# Fitting a minibinder to a Streptomyces DUF397 protein

The surface this binder covers, on a DUF397 domain-containing protein from Streptomyces, is a largely helical patch of leucines and isoleucines edged with acidic side chains. The binder has three helices and starts out resting the first two against it.

Target sequence: MAAAKTTTTAKSAEAKATATEFEFKGATFVIPAPLDLSDDVLDVIEDGGGERAIARAIVGQEQWATYKGLRCTIGEFNDFLDLVSEAAGFGDAGN

Starting binder: SAERSRKRMIRILAAIAEALVARGLMTDTVRKIIKKNLTEIAAEPGVSEEVRREIRRVAKKYLGQ

This is the structural model for those sequences.
Amino acid sequence: MAAAKTTTTAKSAEAKATATEFEFKGATFVIPAPLDLSDDVLDVIEDGGGERAIARAIVGQEQWATYKGLRCTIGEFNDFLDLVSEAAGFGDAGN
Amino acid sequence: SAERSRKRMIRILAAIAEALVARGLMTDTVRKIIKKNLTEIAAEPGVSEEVRREIRRVAKKYLGQ
């Protein structure tokens, strides 16, 4: 039944090809696969932008507006960033 | 908390690099952008050995180090 063979490196080197969803404070966020990200993400990285600017570029304008509507604290923002980065970086399973 | 931020950045950069390499789409220009960013993170004061190790891993695996 479970096709999840070993817990080891079965998917460690595999490039992610699908979007990942997560819920945060009652809203659903969709993080595109890496090659589906806007190349604005690369612009932000090249310009030395911080992780907030990068996360905003990753989620896109509509989802960022949704996020801003949640009126998060700084601590909650850090939790949101953990989820965004985890969703974007599925190639590095389990720490 | 600076360590959480660094790990997030490395994770995002690694995911992008891995996807480009896997598809044969990595270019010297994008490689340089990613390398520069990773180098800047490694140079920050107080960077942990865990973060340095992860940066070396990503550079070796995807960036031609």

All structures and binding changes here come from computer prediction, not from laboratory experiments. Each mutant is built from, and compared with, the best design so far, called the reference. Replaced residues always belong to the binder, and the residues they touch to the target.

## The middle of the first helix

The first mutant has valine in place of Arg8, alanine in place of Arg11 and tyrosine in place of Ile12. Arg8 forms salt bridges with Glu51 and Asp82, hydrogen-bonds to Asn78 and lies along Leu81 and Ser85. Arg11 rests on Ser85 and Gly89, and Ile12 on Ile54, Ile58 and Ser85. Predicted affinity decreases, and the model cannot place the binder reliably. Losing Arg8's polar network is a plausible cause, though the three replacements cannot be separated.

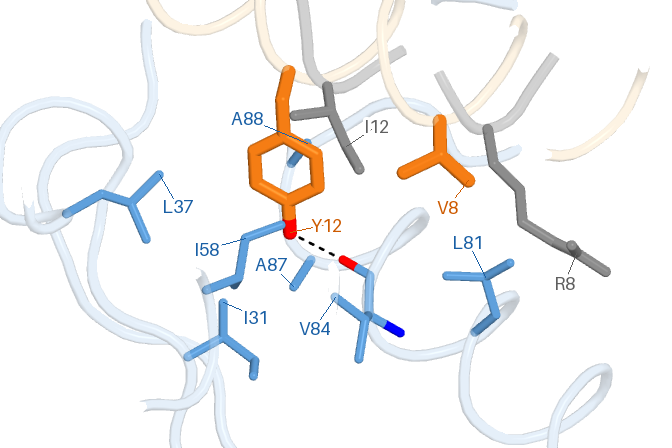
Tyrosine at 12 and valine at 8 near target Leu37, Ile58 and Leu81, with old side chains gray, new ones orange and target residues blue. Only one of the repeated predictions is pictured each time, with dashes for its possible hydrogen bonds; the text goes by what most predictions agree on, which may be fewer bonds.

Next comes leucine in place of both Ile12 and Ile33, the latter a second-helix residue touching Ile45 and Glu46. Predicted affinity falls, with no dependable binding position. Leucine is just as greasy but branches differently, so shape may matter at one or both sites.

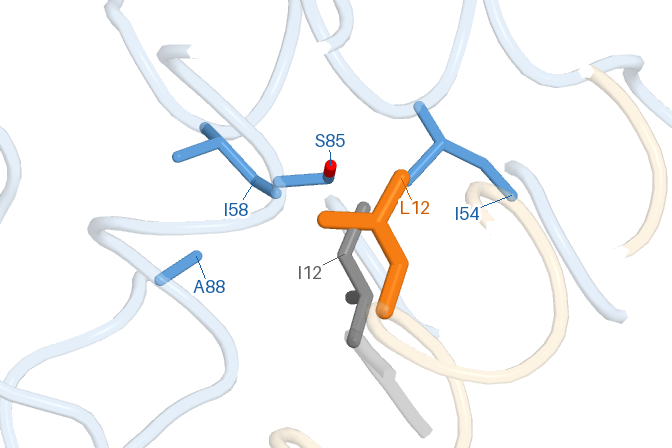
Leucine at 12 with target Ile54, Ile58, Ser85 and Ala88.

Another mutant puts isoleucine in place of Ala15, which grazes Pro34, Ala88 and Gly89, and arginine in place of Glu18, which touches the target's own Ala15. The result is lower predicted affinity and an uncertain complex. Isoleucine may be too bulky for its spot.

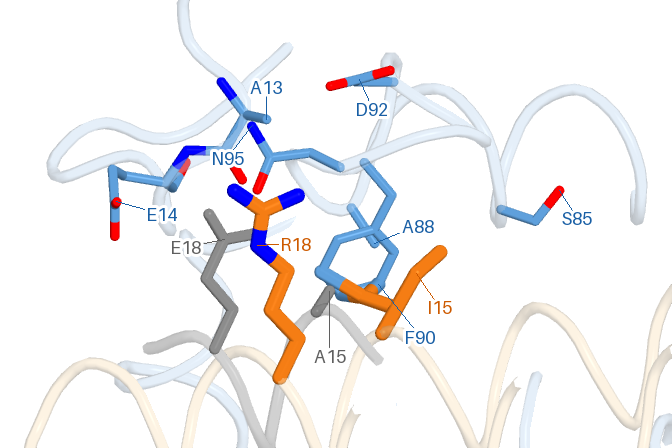
Arginine at 18 and isoleucine at 15 near target Glu14, Ala88 and Asp92.

## Polar contacts and the rim

Lysine goes in place of Ser5, valine in place of Glu18 and glutamate in place of Asn37. Ser5 hydrogen-bonds to Glu51, Glu18 meets target Ala15, and Asn37 lies against Ile45 and bonds to its backbone. Predicted affinity decreases, and the docking is unresolved. Glutamate cannot donate a hydrogen bond as asparagine does, which may contribute.

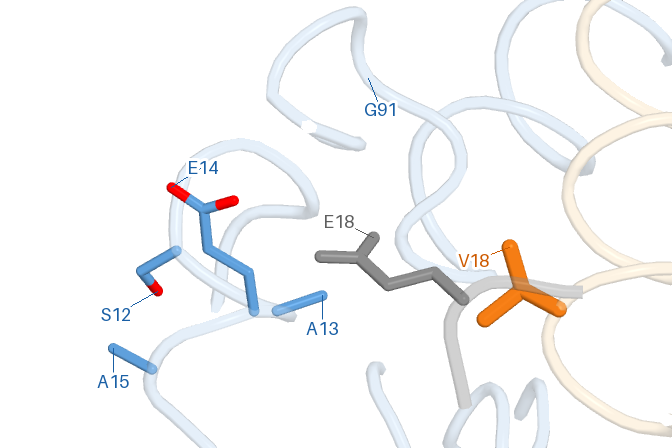
Valine at 18 beside target Ser12, Ala13, Glu14 and Ala15.

The next pair is tyrosine in place of Arg8, the partner of Glu51 and Asp82, and aspartate in place of Glu54, which has no steady target contact. Predicted affinity drops, leaving no trustworthy arrangement. Suspicion falls on tyrosine, since a neutral ring cannot form salt bridges.

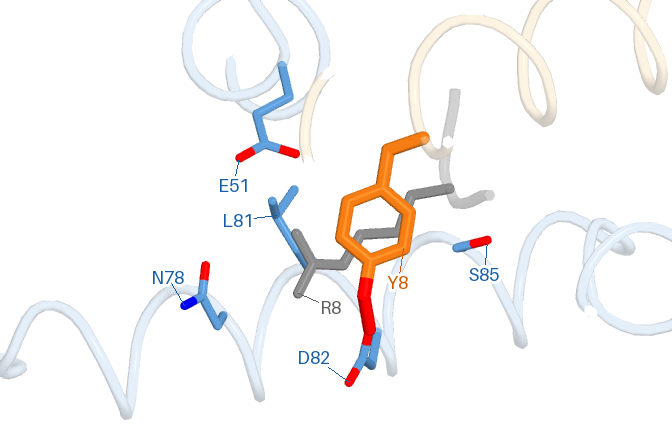
Tyrosine at 8 with target Glu51, Asn78 and Asp82.

Leucine in place of Ser5 and serine in place of Arg11 alter the contacts with Glu51 and with Ser85 and Gly89, respectively. Predicted affinity decreases, and the binder's position is unclear. Leucine lacks a hydroxyl to offer Glu51, while serine may be too short to cover the rim.

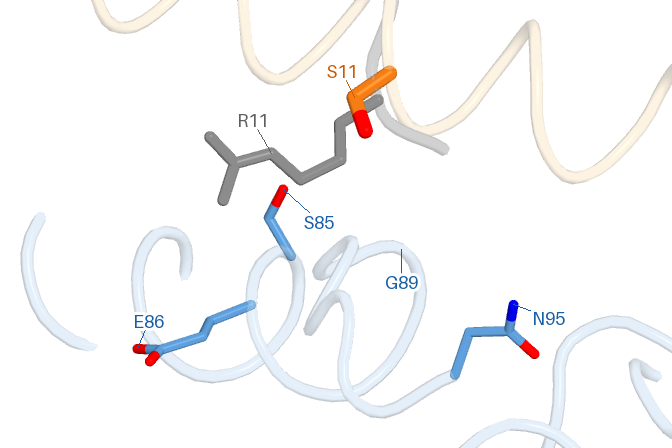
Serine at 11 near target Ser85, Glu86 and Gly89.

A triple mutant carries proline in place of Arg11, arginine in place of Glu18 and leucine in place of Ile33, residues that rest on Ser85 and Gly89, target Ala15, and Ile45 and Glu46. Predicted affinity declines, with no convincing complex. Proline lacks the backbone hydrogen that helices rely on and could distort this one.

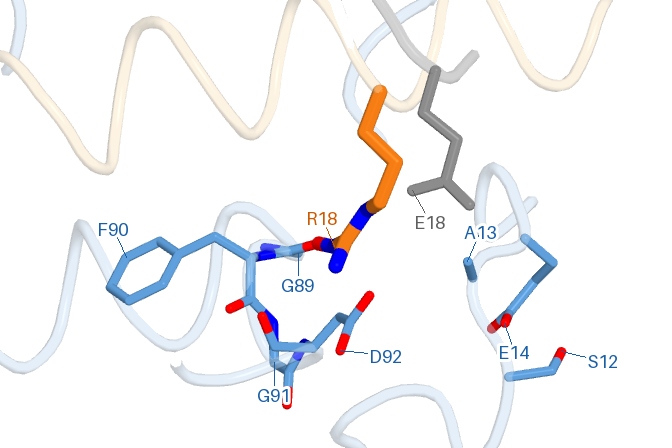
Arginine at 18 near target Ser12, Glu14 and Asp92.

Proline in place of Arg11 and arginine in place of Glu18 return, now with glutamine in place of Met9, which lies against Glu51 and Ile54. Again predicted affinity decreases and the placement is doubtful. Besides the proline, a polar amide may suit Ile54 poorly.

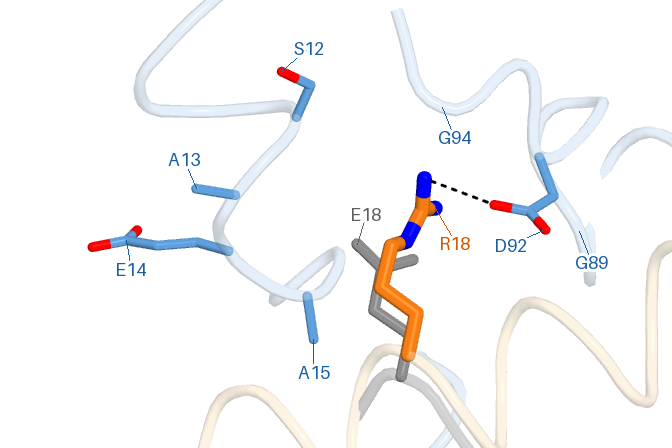
Arginine at 18 with target Ala13, Ala15 and Asp92.

## Around the target's Leu35 and Ile45

Here glutamine stands in place of Ala19, asparagine in place of Leu25 and arginine in place of Lys61. Ala19 sits against Pro34 and Leu35, the loop residue Leu25 brushes Leu35, and Lys61 has no lasting partner. Predicted affinity goes down, and no clear binding mode emerges. Two polar groups may be unwelcome at this nonpolar patch.

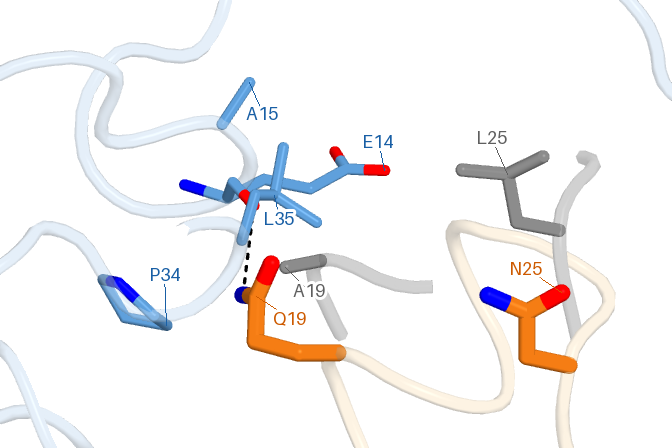
Glutamine at 19 and asparagine at 25 near target Pro34 and Leu35.

The following mutant has threonine in place of Ser5, methionine in place of Leu25 and threonine in place of Ile33, whose main partners are Glu51, Leu35 and Ile45. Predicted affinity decreases, without a reliable structure to inspect. Threonine at 33 probably offers Ile45 less nonpolar surface.

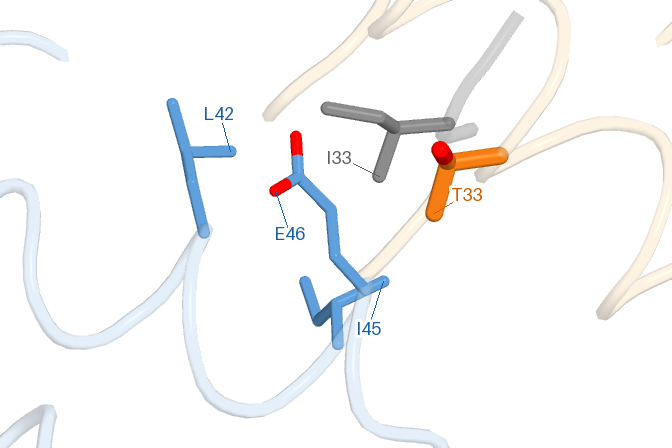
Threonine at 33 with target Leu42, Ile45 and Glu46.

Leucine in place of Arg11, which rests on Ser85 and Gly89, is paired with lysine in place of Asn37, which bonds to the Ile45 backbone. Predicted affinity increases sharply, and this mutant becomes the reference. Leu11 only skims the old partners, while Lys37 still leans on Ile45 and now hydrogen-bonds to the Gly49 backbone. Lysine's reach and charge may suit this acidic neighborhood, and leucine favors helices, but neither is tested alone.

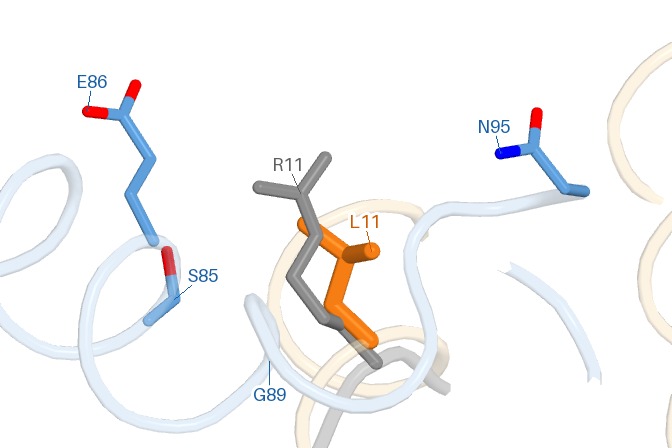
Leucine at 11 beside target Ser85, Glu86 and Gly89.

## The ends of the first helix

Proline in place of Ala2 and alanine in place of Arg6 change two residues with no steady target contact. Predicted affinity rises, and both are carried forward. Neither new residue touches the target consistently, so contacts do not explain the gain. Proline is often comfortable in a helix's first turn.

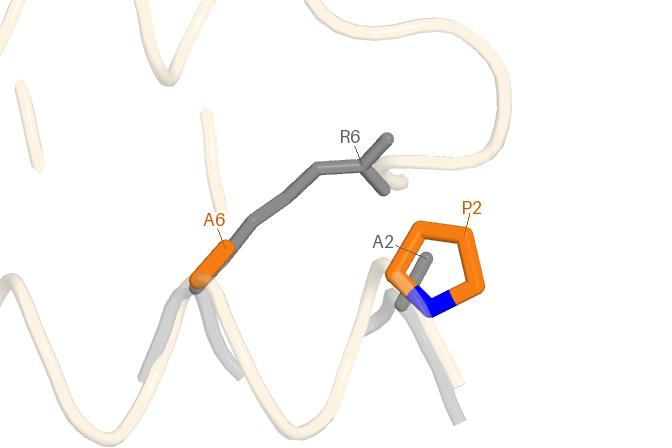
Proline at 2 and alanine at 6, with no target residue close enough to draw.

Then come arginine in place of Glu18, glutamate in place of Ala22 and alanine in place of Lys35. In the reference, Glu18 rests on Ser12, Ala22 just reaches it, and Lys35 has no regular partner. Predicted affinity increases, making this the new reference.

Arg18 hydrogen-bonds to the target's Ala13 backbone and lies on its Glu14 and Ala15, while Glu22 touches that same Ala15 and bonds to its backbone. Elsewhere, binder Ala15 settles against Gly89, and binder Arg57 forms a salt bridge with Asp92. A broader grip on the rim may be responsible. Arg18 also appears in three mutants that lose ground, so its companions seem to matter.

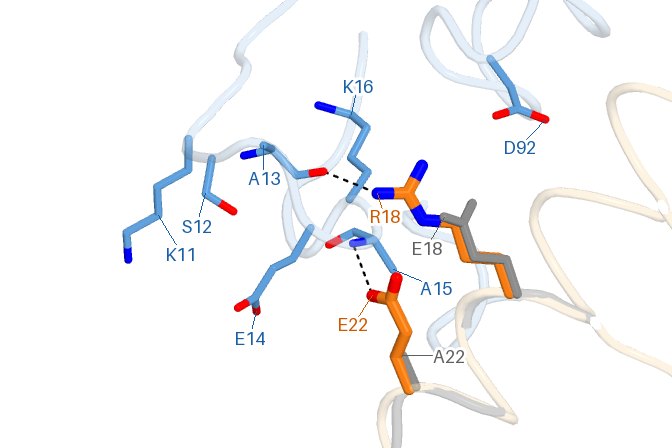
Arginine at 18 and glutamate at 22 with target Ser12, Ala13, Glu14 and Ala15.

## Across the binding face

This mutant has histidine in place of Arg8, asparagine in place of Leu20 and glutamate in place of Lys37. The old residues engage Glu51 and Asp82, Leu35, and Ile45 and Gly49, respectively. Predicted affinity decreases steeply, and the model no longer finds a credible complex. Giving up two positive charges and adding a negative one probably suits this acidic surface badly.

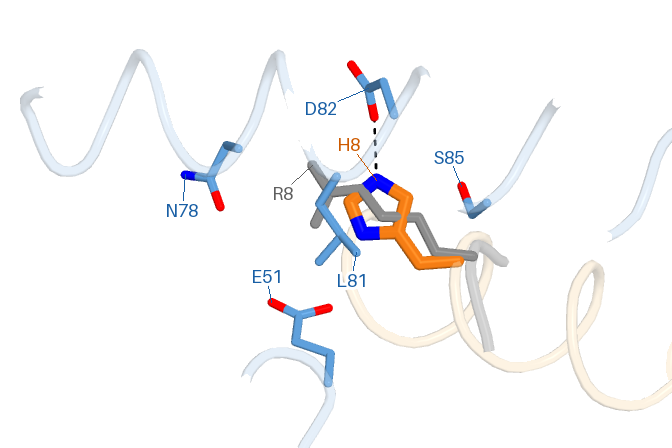
Histidine at 8 near target Glu51, Asn78 and Asp82.

Threonine goes in place of Ile12, methionine in place of Glu22 and isoleucine in place of Arg23. Ile12 nestles against Ile54, Ile58 and Ser85, Glu22 bonds to target Ala15, and Arg23 covers Leu35. The decrease in predicted affinity is large. Thr12 makes only glancing contacts, and binder Met9 also loses Ile54. Met22 trades the hydrogen bond for contact with Lys16, Ile23 keeps Leu35, and Leu11 gains Gly89. Looser central packing is a likely contributor.

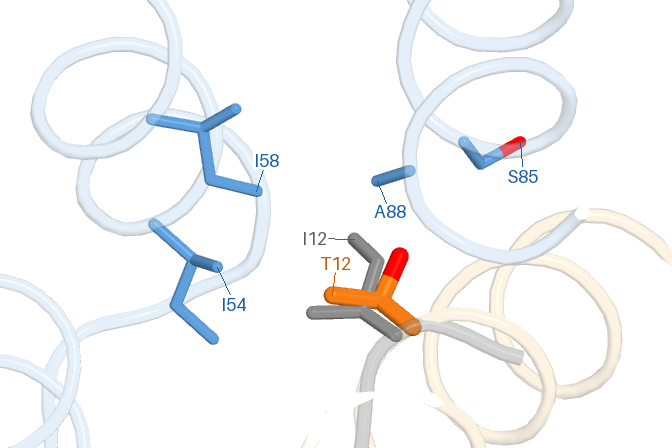
Threonine at 12 with target Ile54, Ile58, Ser85 and Ala88.

Another mutant has glutamine in place of Ile16, proline in place of Leu20 and isoleucine in place of Val58. Ile16 touches Leu37, Leu20 touches Leu35, and Val58 has no steady partner. Predicted affinity increases, and all three stay. Gln16 hydrogen-bonds to the Pro34 backbone, Pro20 keeps the Leu35 contact, and binder Ile58 remains off the interface. Leu11 now rests on Ser85 and Glu86. The new bond may help, or proline may usefully reshape the helix end.

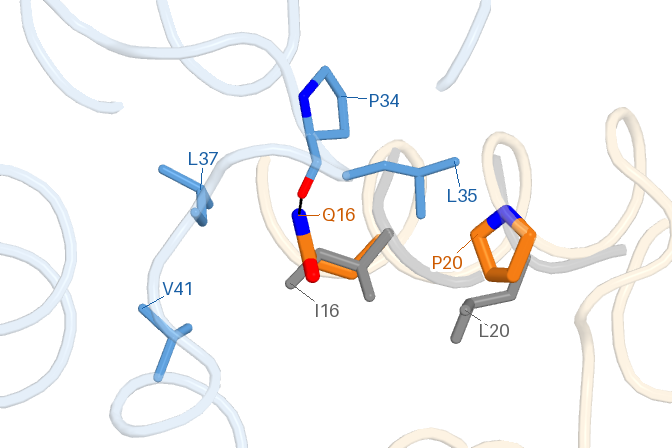
Glutamine at 16 and proline at 20 near target Pro34, Leu35 and Leu37.

## What the target wants

That mutant is the best overall, with a confidently modelled interface and far higher predicted affinity than the starting binder.

Final binder: SPERSAKRMILILAAQARAPVERGLMTDTVRKIIAKKLTEIAAEPGVSEEVRREIRRIAKKYLGQ

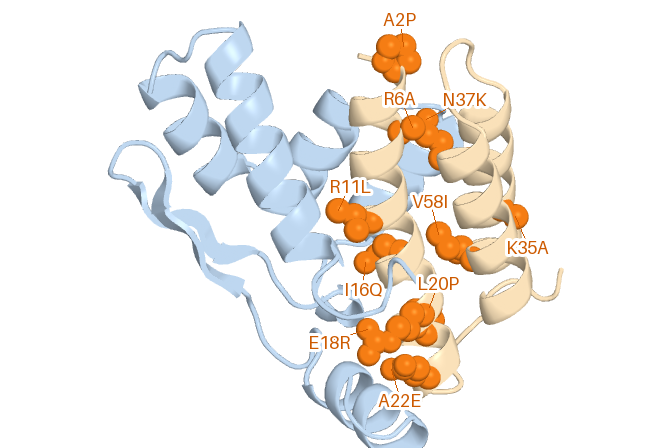
The final complex, with the target pale blue, the binder pale orange and side chains that differ from the start as orange spheres.

The predictions favor positive charge facing the target's acids: binder Arg8 between Glu51 and Asp82, Arg4 at Asp82 and Arg18 at Asp92, with Ser5 adding a hydrogen bond to Glu51. They also favor nonpolar packing, with Met9 and Ile12 over Ile54, Leu11 on Ser85, Leu13 and Ile33 on Ile45, Val30 on Leu42, and the compact Ala19 and Pro20 on Leu35. Around the edge, long hydrogen-bond donors reach the target's backbone, from Gln16 to Pro34, Lys37 to Gly49 and Arg57 to Asn95.

Every mutant that replaces binder Ser5, Arg8, Ile12 or Ile33 loses predicted affinity, as does every one with proline at 11 or glutamate at 37. Because replacements always come in groups, these are patterns rather than isolated effects, but they are the changes the predictions suggest avoiding.